The target is the type II secretory pathway component PulF from Rhodobacterales, or possibly one domain of it.

Target sequence: MTEEKKPKRPQQVFTLVIEVGRCAGDGLPKGATGAALMCYASGVDEAEAVRETVALLKTADMAPLDVSGYGTLEERLANGDEIDAEERALMQRALAENSVVVAQVTPFYD

Starting nanobody, numbered sequentially like the target: QVQLQESGGGLVQAGGSLRLSCAASGNTIANYAMGWYRQAPGKEREFVAAIFISGRARYADSVKGRFTISRDNAKNTVYLQMNSLKPEDTAVYYCASIFQDYWGQGTQVTVSS

Structure prediction before any mutation:
Amino acid sequence: MTEEKKPKRPQQVFTLVIEVGRCAGDGLPKGATGAALMCYASGVDEAEAVRETVALLKTADMAPLDVSGYGTLEERLANGDEIDAEERALMQRALAENSVVVAQVTPFYD
Amino acid sequence: QVQLQESGGGLVQAGGSLRLSCAASGNTIANYAMGWYRQAPGKEREFVAAIFISGRARYADSVKGRFTISRDNAKNTVYLQMNSLKPEDTAVYYCASIFQDYWGQGTQVTVSS
Repeated sequence: MTEEKKPKRPQQVFTLVIEVGRCAGDGLPKGATGAALMCYASGVDEAEAVRETVALLKTADMAPLDVSGYGTLEERLANGDEIDAEERALMQRALAENSVVVAQVTPFYD
Repeated sequence: QVQLQESGGGLVQAGGSLRLSCAASGNTIANYAMGWYRQAPGKEREFVAAIFISGRARYADSVKGRFTISRDNAKNTVYLQMNSLKPEDTAVYYCASIFQDYWGQGTQVTVSS
């Protein structure tokens, strides 16, 4: 009997936008009530990238409240996004290390 | 490149309502987290509201229950419905993307007592 195996999809880098609340030890600034995060996450699809990002944030004592895909590198370029060399390097690092990079943190002060 | 243009500001009596619009051009903003900020004369710009890609919204405490942020992706537009306005809400209101540093030129809201 032969096992049918689907072709593996290549790894891509996904841009994710996350809302976090507060937990003790989360490293967010004093006085902030939460934050928005932009992350680059490697994955074969968005679902994998999201799962890996949520897992990482929880191990960092953060409280993810909402996670949404912002697109792959290819999709962002097709949308006309300007991706400068610094952002591109962070995305490449996430891809090369098969990892998650937290690129930007925007705290909220209610 | 995205351009943001606010509209709907003006003079309103305390207790009144206004609806601000933020029309985007140059690219879709459907995949952007978007926000409203405001700045009164002599004060630092402050956060008012944000809307995430999922539609989840977040508000500054000073406006909770009175303001509602929303988006219409078909019109490439973000809104801020402002109810029960107070003189303390007087400011220039800016539409912005949360991460991409796109900003509108602002629209003046003046609330008279």

All structures and binding effects here are computed estimates that only experiments could confirm.

Binding is evaluated for N27L, which is predicted to hurt it badly. In the baseline, the best design so far, N27 of CDR1 rests against target N79 and hydrogen-bonds to its backbone. Leucine is similar in size but has no polar group to make that bond, which may be why the variant cannot be placed reliably on the target. The starting design remains the baseline.

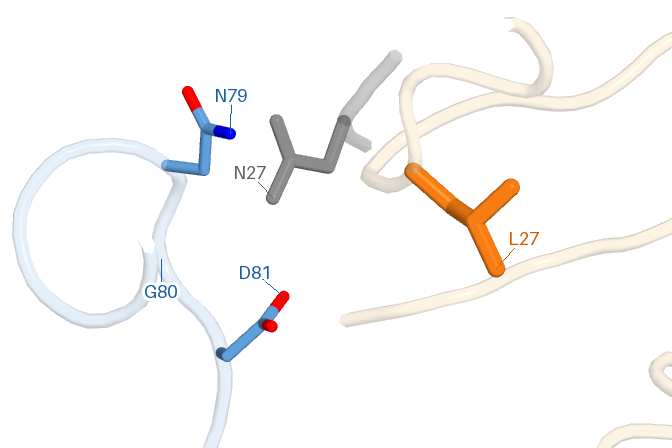
N27L laid onto the baseline pose near target N79, G80 and D81, with the old side chain gray, the new one orange and target residues blue. These views use one predicted model apiece and draw its polar contacts as dashes; the text goes by what most predictions agree on, which may be fewer bonds.

What F99H produces is far weaker predicted binding. F99 in CDR3 lies against target V17, A36, L37, M38 and Q104, a mostly hydrophobic patch. Histidine keeps a flat ring, but a smaller and more polar one that probably suits this surface poorly. No dependable complex emerges, and F99 stays.

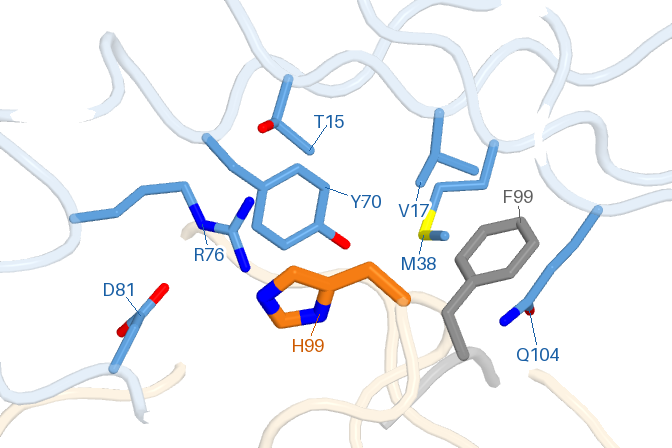
F99H, with target V17, M38 and Q104 among the surrounding residues.

For Y59N, the model expects binding to hold roughly steady. Y59 in CDR2 only grazes target D110, and asparagine does the same. The aromatic ring seems to contribute little here, and a small neutral replacement adds nothing, so the baseline is unchanged.

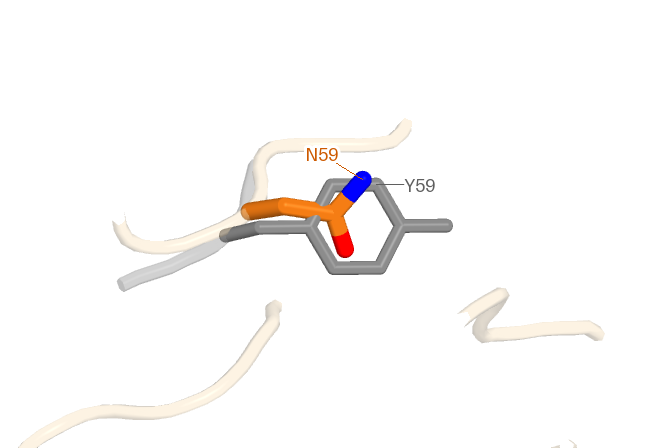
Y59N, with no target residue near enough to be drawn.

Next comes F52S, predicted to be a much looser binder than the baseline. The CDR2 ring of F52 covers target V17, A36 and F108 and also lies against E19. Serine is too small to span them, and the lost nonpolar surface likely explains why the binding mode becomes uncertain. F52 is retained.

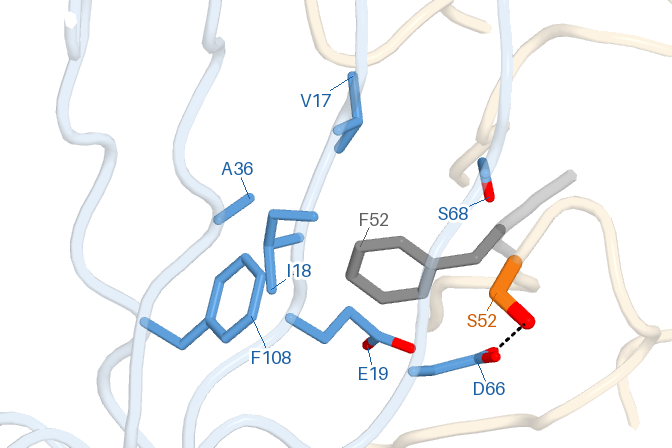
F52S beside target V17, E19, A36 and F108.

I98Y sharply weakens predicted binding. I98 in CDR3 sits against target T106, whose methyl group suits an aliphatic partner. Tyrosine brings a longer, rigid ring and a hydroxyl that may not fit here, although the modelled complex is too uncertain to show a specific clash. The substitution is dropped.

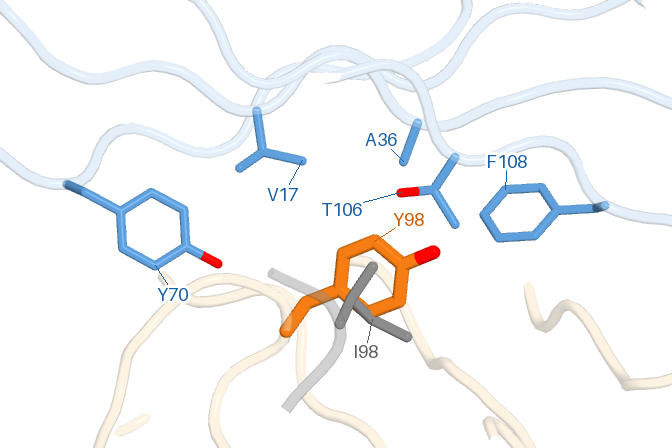
I98Y near target V17, A36, T106 and F108.

Evaluating Y32W/A50L/F52D points to a large loss of predicted binding. In the baseline, Y32 of CDR1 leans on target Y70 and hydrogen-bonds to target D81, while A50 of CDR2 touches target F108. Tryptophan removes the hydroxyl, leucine adds bulk, and aspartate replaces the F52 ring with a negative charge near target E19. Any of these could account for the unsettled pose, and none is kept.

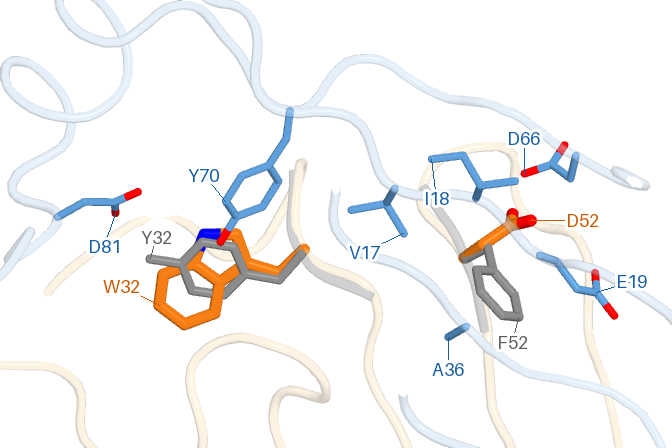
F52D and Y32W laid onto the baseline pose, with target V17, E19, A36, Y70 and D81.

The modelled result of N27S/Y32I/F99R is much weaker binding. Serine shortens the side chain that reached target N79, isoleucine lacks the ring and hydroxyl that met target Y70 and D81, and arginine brings a charge to the hydrophobic patch around target M38. The variant finds no trustworthy placement and is discarded. Its substitutions cannot be judged separately, though F99R fits the earlier hint that position 99 tolerates polar groups poorly.

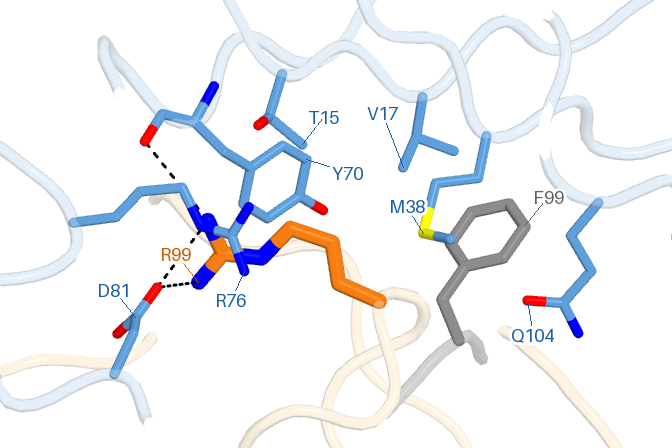
F99R near target V17, M38, Y70 and Q104.

With N31R/Y59R/Q100H, binding is expected to rise. Where Y59 only brushed target D110, R59 lies against it and forms a salt bridge, and its backbone hydrogen-bonds to that of target Y109. In CDR1, N31 rested on target Y70, whereas R31 just skims target S68. In CDR3, H100 loses the faint contacts Q100 had with target M38 and Y70.

The pose also shifts: binder F47 reaches target T106, and the backbones of I53 and S54 bond to target D66, while A50 eases off target F108 and both F52 and I53 leave target V17. The new charge pair is a plausible source of the gain, but no substitution is isolated. All three enter the baseline.

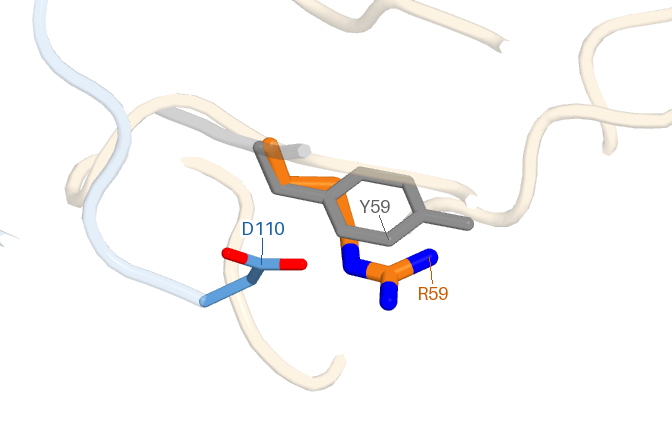
Y59R beside target D110, with the old binder laid onto the new pose.

A50I gives a nanobody predicted to bind far more loosely than this baseline. A50 now makes only glancing contact with target F108, so a larger hydrophobic residue might seem able to close the gap. Instead the complex becomes poorly defined. Together with the earlier variant containing A50L, this suggests there is little room for a branched side chain, and alanine stays.

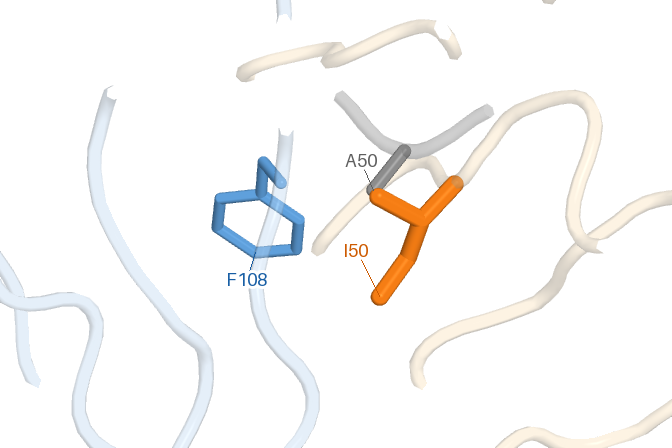
A50I next to target F108.

R58F is computed to weaken binding severely. R58 in CDR2 forms salt bridges with target E19 and D110 while lying against target F108. Phenylalanine could in principle pack against that ring, but it cannot pair with either carboxylate, and no convincing pose is found. The positive charge appears important, and R58 is kept.

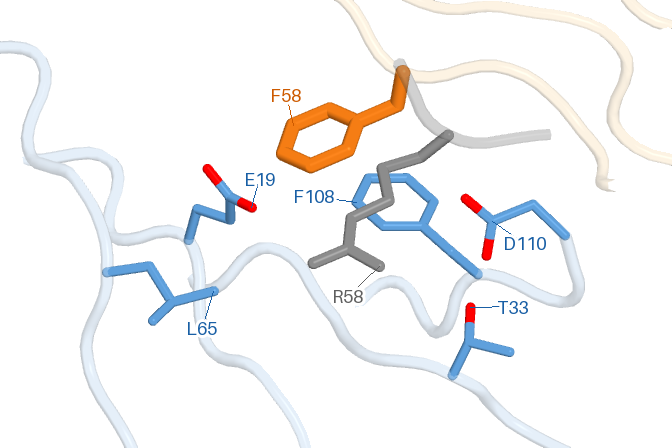
R58F among target E19, T33, F108 and D110.

Binding is assessed for I53R, which is predicted to help it. I53 in CDR2 contributed a backbone hydrogen bond to target D66. R53 reaches target E46 with a salt bridge, rests on target S68 and bonds to it through the backbone. A long, positive side chain seems well matched to this acidic neighborhood.

Elsewhere, binder A33 gains contacts with target V17 and Y70, and F52 meets target D66. F47 leaves target T106, and R59 loses its backbone bond to target Y109 and its packing against D110. I53R joins the baseline.

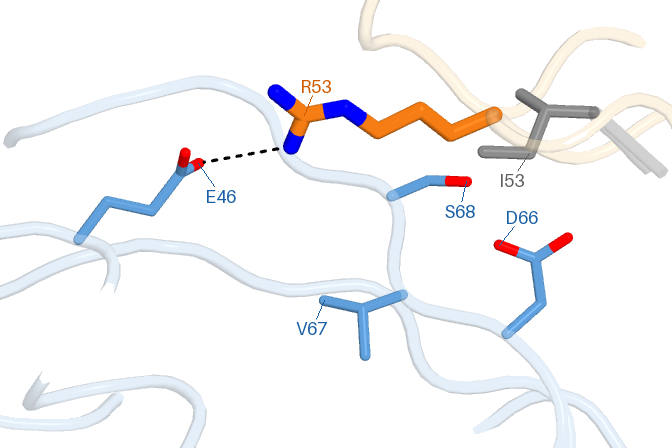
I53R with target E46, D66, V67 and S68.

What I29S produces is essentially unaltered predicted binding. Neither isoleucine nor serine at this CDR1 position keeps a lasting contact with the target, so the change in size and polarity has little to act on at the interface. The baseline keeps I29.

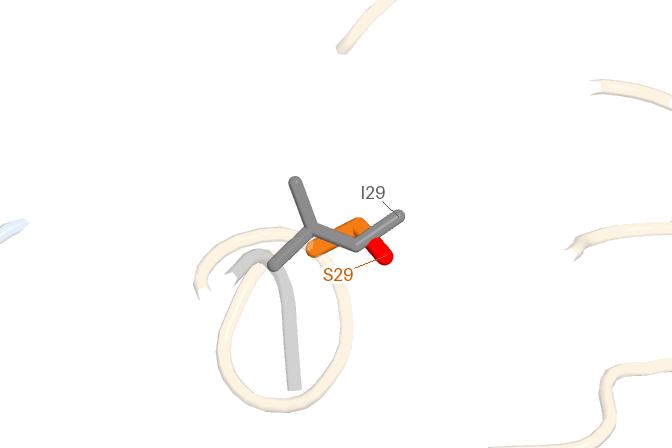
I29S, which has no target residue close enough to be drawn.

For R31S/R53I/H100Q, the model expects binding to fall. In the current pose, R31 shares a backbone hydrogen bond with target G69, which fades to a light touch with serine. Isoleucine at 53 gives up the salt bridge to target E46, and nearby contacts of binder A33, F52 and R56 go too. Q100 keeps the contacts H100 now makes with target Y70 and D81 and adds a hydrogen bond to target R76. Losing R53 is a likely cause, given its benefit alone, but the others may contribute. The baseline stands.

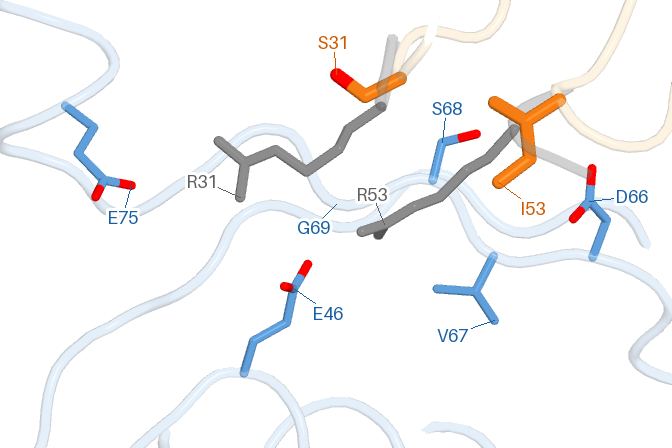
R53I and R31S near target E46, D66, S68, G69 and E75.

The variant Y32L/S97D/Y102P is predicted to be a far looser binder than the baseline. L32 still rests on target Y70, as Y32 did, but in CDR3, D97 draws away from the same ring that S97 lay against. P102 loses both the packing and the hydrogen bond that Y102 made with target D81, and the R53 salt bridge to target E46 also disappears. An added negative charge near an acidic surface and a proline constraining the loop are both suspects. None of these substitutions is carried forward.

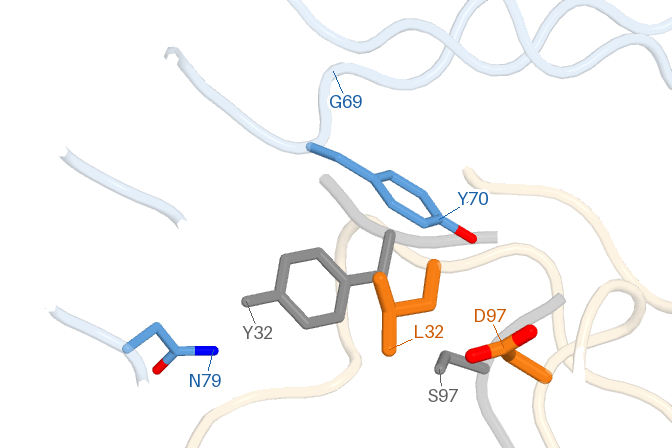
Y32L and S97D beside target G69, Y70 and N79.

F99I weakens predicted binding. F99 spreads across target V17, A36, L37, M38, Q104, V105 and T106. Isoleucine keeps M38 but otherwise turns to target T15 and Y70, and neighboring binder I98 loses its backbone hydrogen bond to Y70. The penalty is milder than that of histidine on the starting design, suggesting that hydrophobicity helps but the broad ring is needed to fill the site. F99 remains.

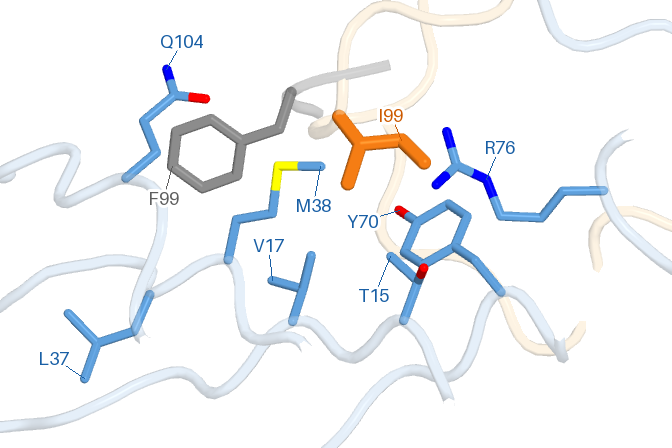
F99I among target T15, V17, L37, M38, Y70 and Q104.

When A57T is evaluated, it is predicted to help binding. Neither alanine nor threonine at this CDR2 position holds a contact with the target, so direct contacts do not explain the gain. Nearby R59, however, now packs against target D110 and forms a salt bridge with it. Threonine favors extended backbones and may steady this stretch of the nanobody. A57T becomes part of the baseline.

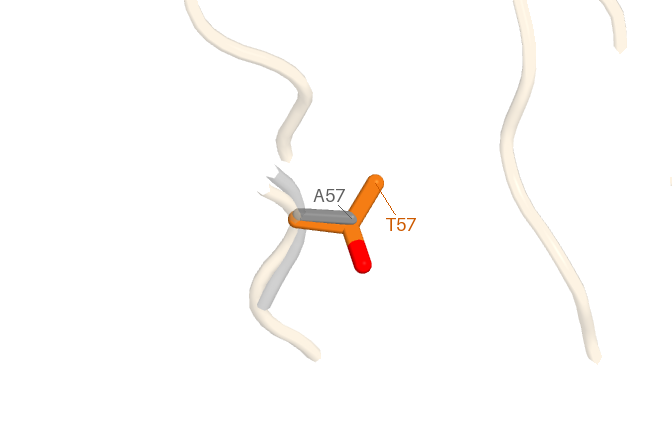
A57T, with no target residue within drawing range.

Y102H yields about the same predicted binding. Y102 lies against target D81 and hydrogen-bonds to it. Histidine preserves the bond and leans on target N79, while binder H100 picks up packing against D81. Either polar ring seems able to serve here, and without a clear gain the baseline keeps tyrosine.

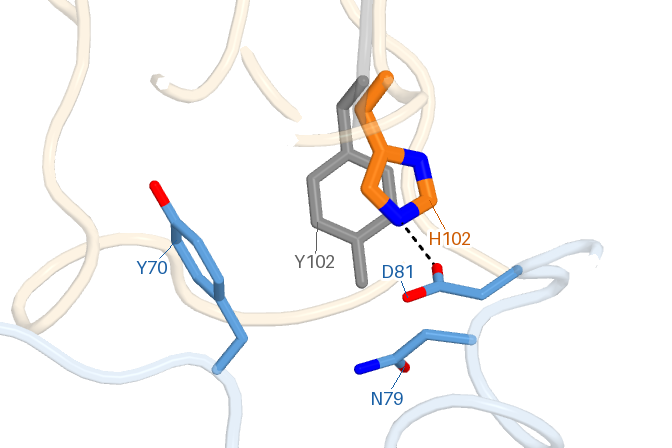
Y102H near target Y70, N79 and D81.

With F52I, binding is expected to drop steeply. F52 now lies against target E19, A36, D66 and F108. Isoleucine is hydrophobic too, but it is shorter and branched close to the backbone, and the variant has no well-defined binding mode. Nonpolar character alone appears insufficient, so the baseline is unchanged.

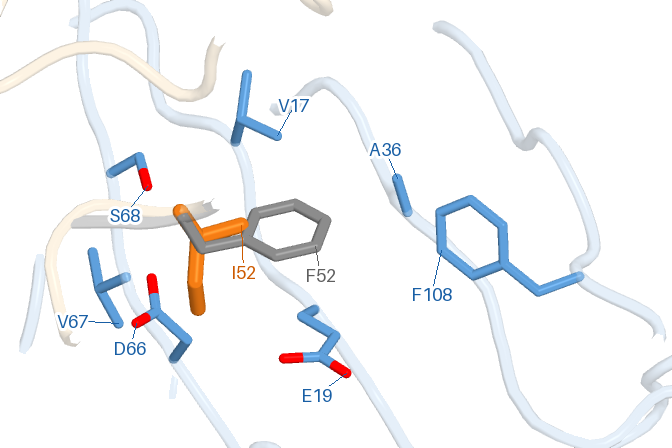
F52I laid onto the baseline pose, with target E19, A36, D66 and F108.

F52M, in turn, is modelled as a much looser binder than the baseline. Methionine still reaches target E19, D66 and F108, losing only A36, a change that hardly explains so large a penalty. Taken with the serine, isoleucine and aspartate-containing variants, it suggests that the site depends on the flat, rigid shape of phenylalanine. F52 stays.

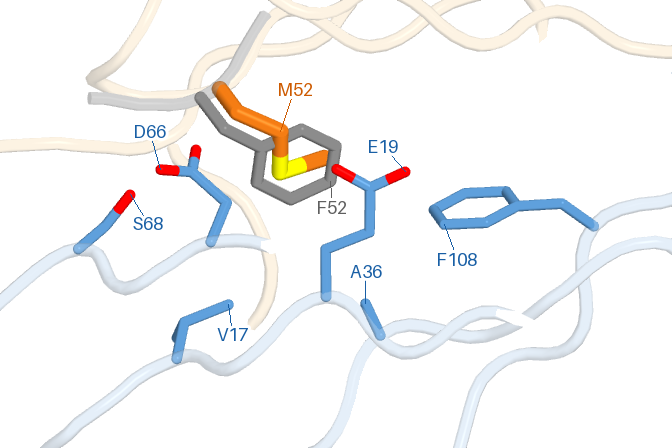
F52M with target V17, E19, A36, D66 and F108.

The best design overall carries N31R/I53R/A57T/Y59R/Q100H. It is predicted to bind far better than the starting nanobody, and its interface is modelled with confidence.

Final sequence: QVQLQESGGGLVQAGGSLRLSCAASGNTIARYAMGWYRQAPGKEREFVAAIFRSGRTRRADSVKGRFTISRDNAKNTVYLQMNSLKPEDTAVYYCASIFHDYWGQGTQVTVSS

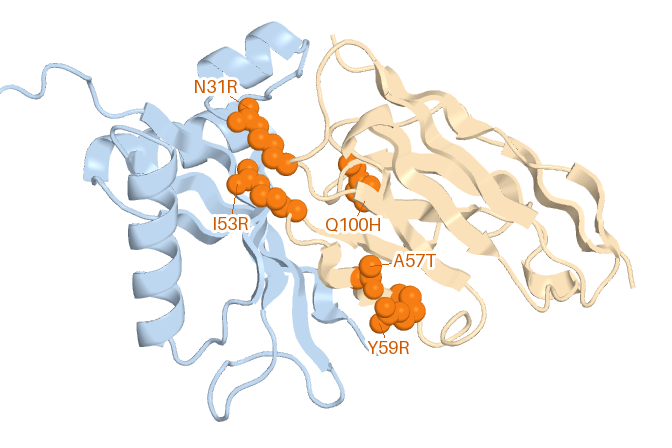
The whole final complex, with the target pale blue, the binder pale orange and side chains that differ from the start shown as orange spheres.

Against this target, the predictions favor an aromatic center surrounded by positive charge. Binder F99 covers the hydrophobic patch around target V17, A36, L37 and M38, and binder F52 lies against target E19, A36, D66 and F108. Both positions do best with phenylalanine, and even hydrophobic replacements lower predicted binding.

Around them, arginines meet the target's acidic residues. In the final model, binder R53 pairs with target E46, R56 with E19, R58 with E19 and D110, R59 with D110, and R31 with E75. Single substitutions support arginine at 53 and 58, while the evidence at 31 and 59 comes from combined changes, and 56 is untested. Threonine at 57 is favored too, apparently indirectly.

At the rim, the predictions favor hydrogen-bonding side chains: asparagine at binder position 27 for target N79, and tyrosine or histidine at 102 for target D81. Binder Y32 and S97 rest on target Y70, though neither is tested alone. The changes to avoid are replacing either central phenylalanine, removing the charge at 58, putting leucine at 27, and adding bulk at 50 or 98, where alanine and isoleucine are preferred.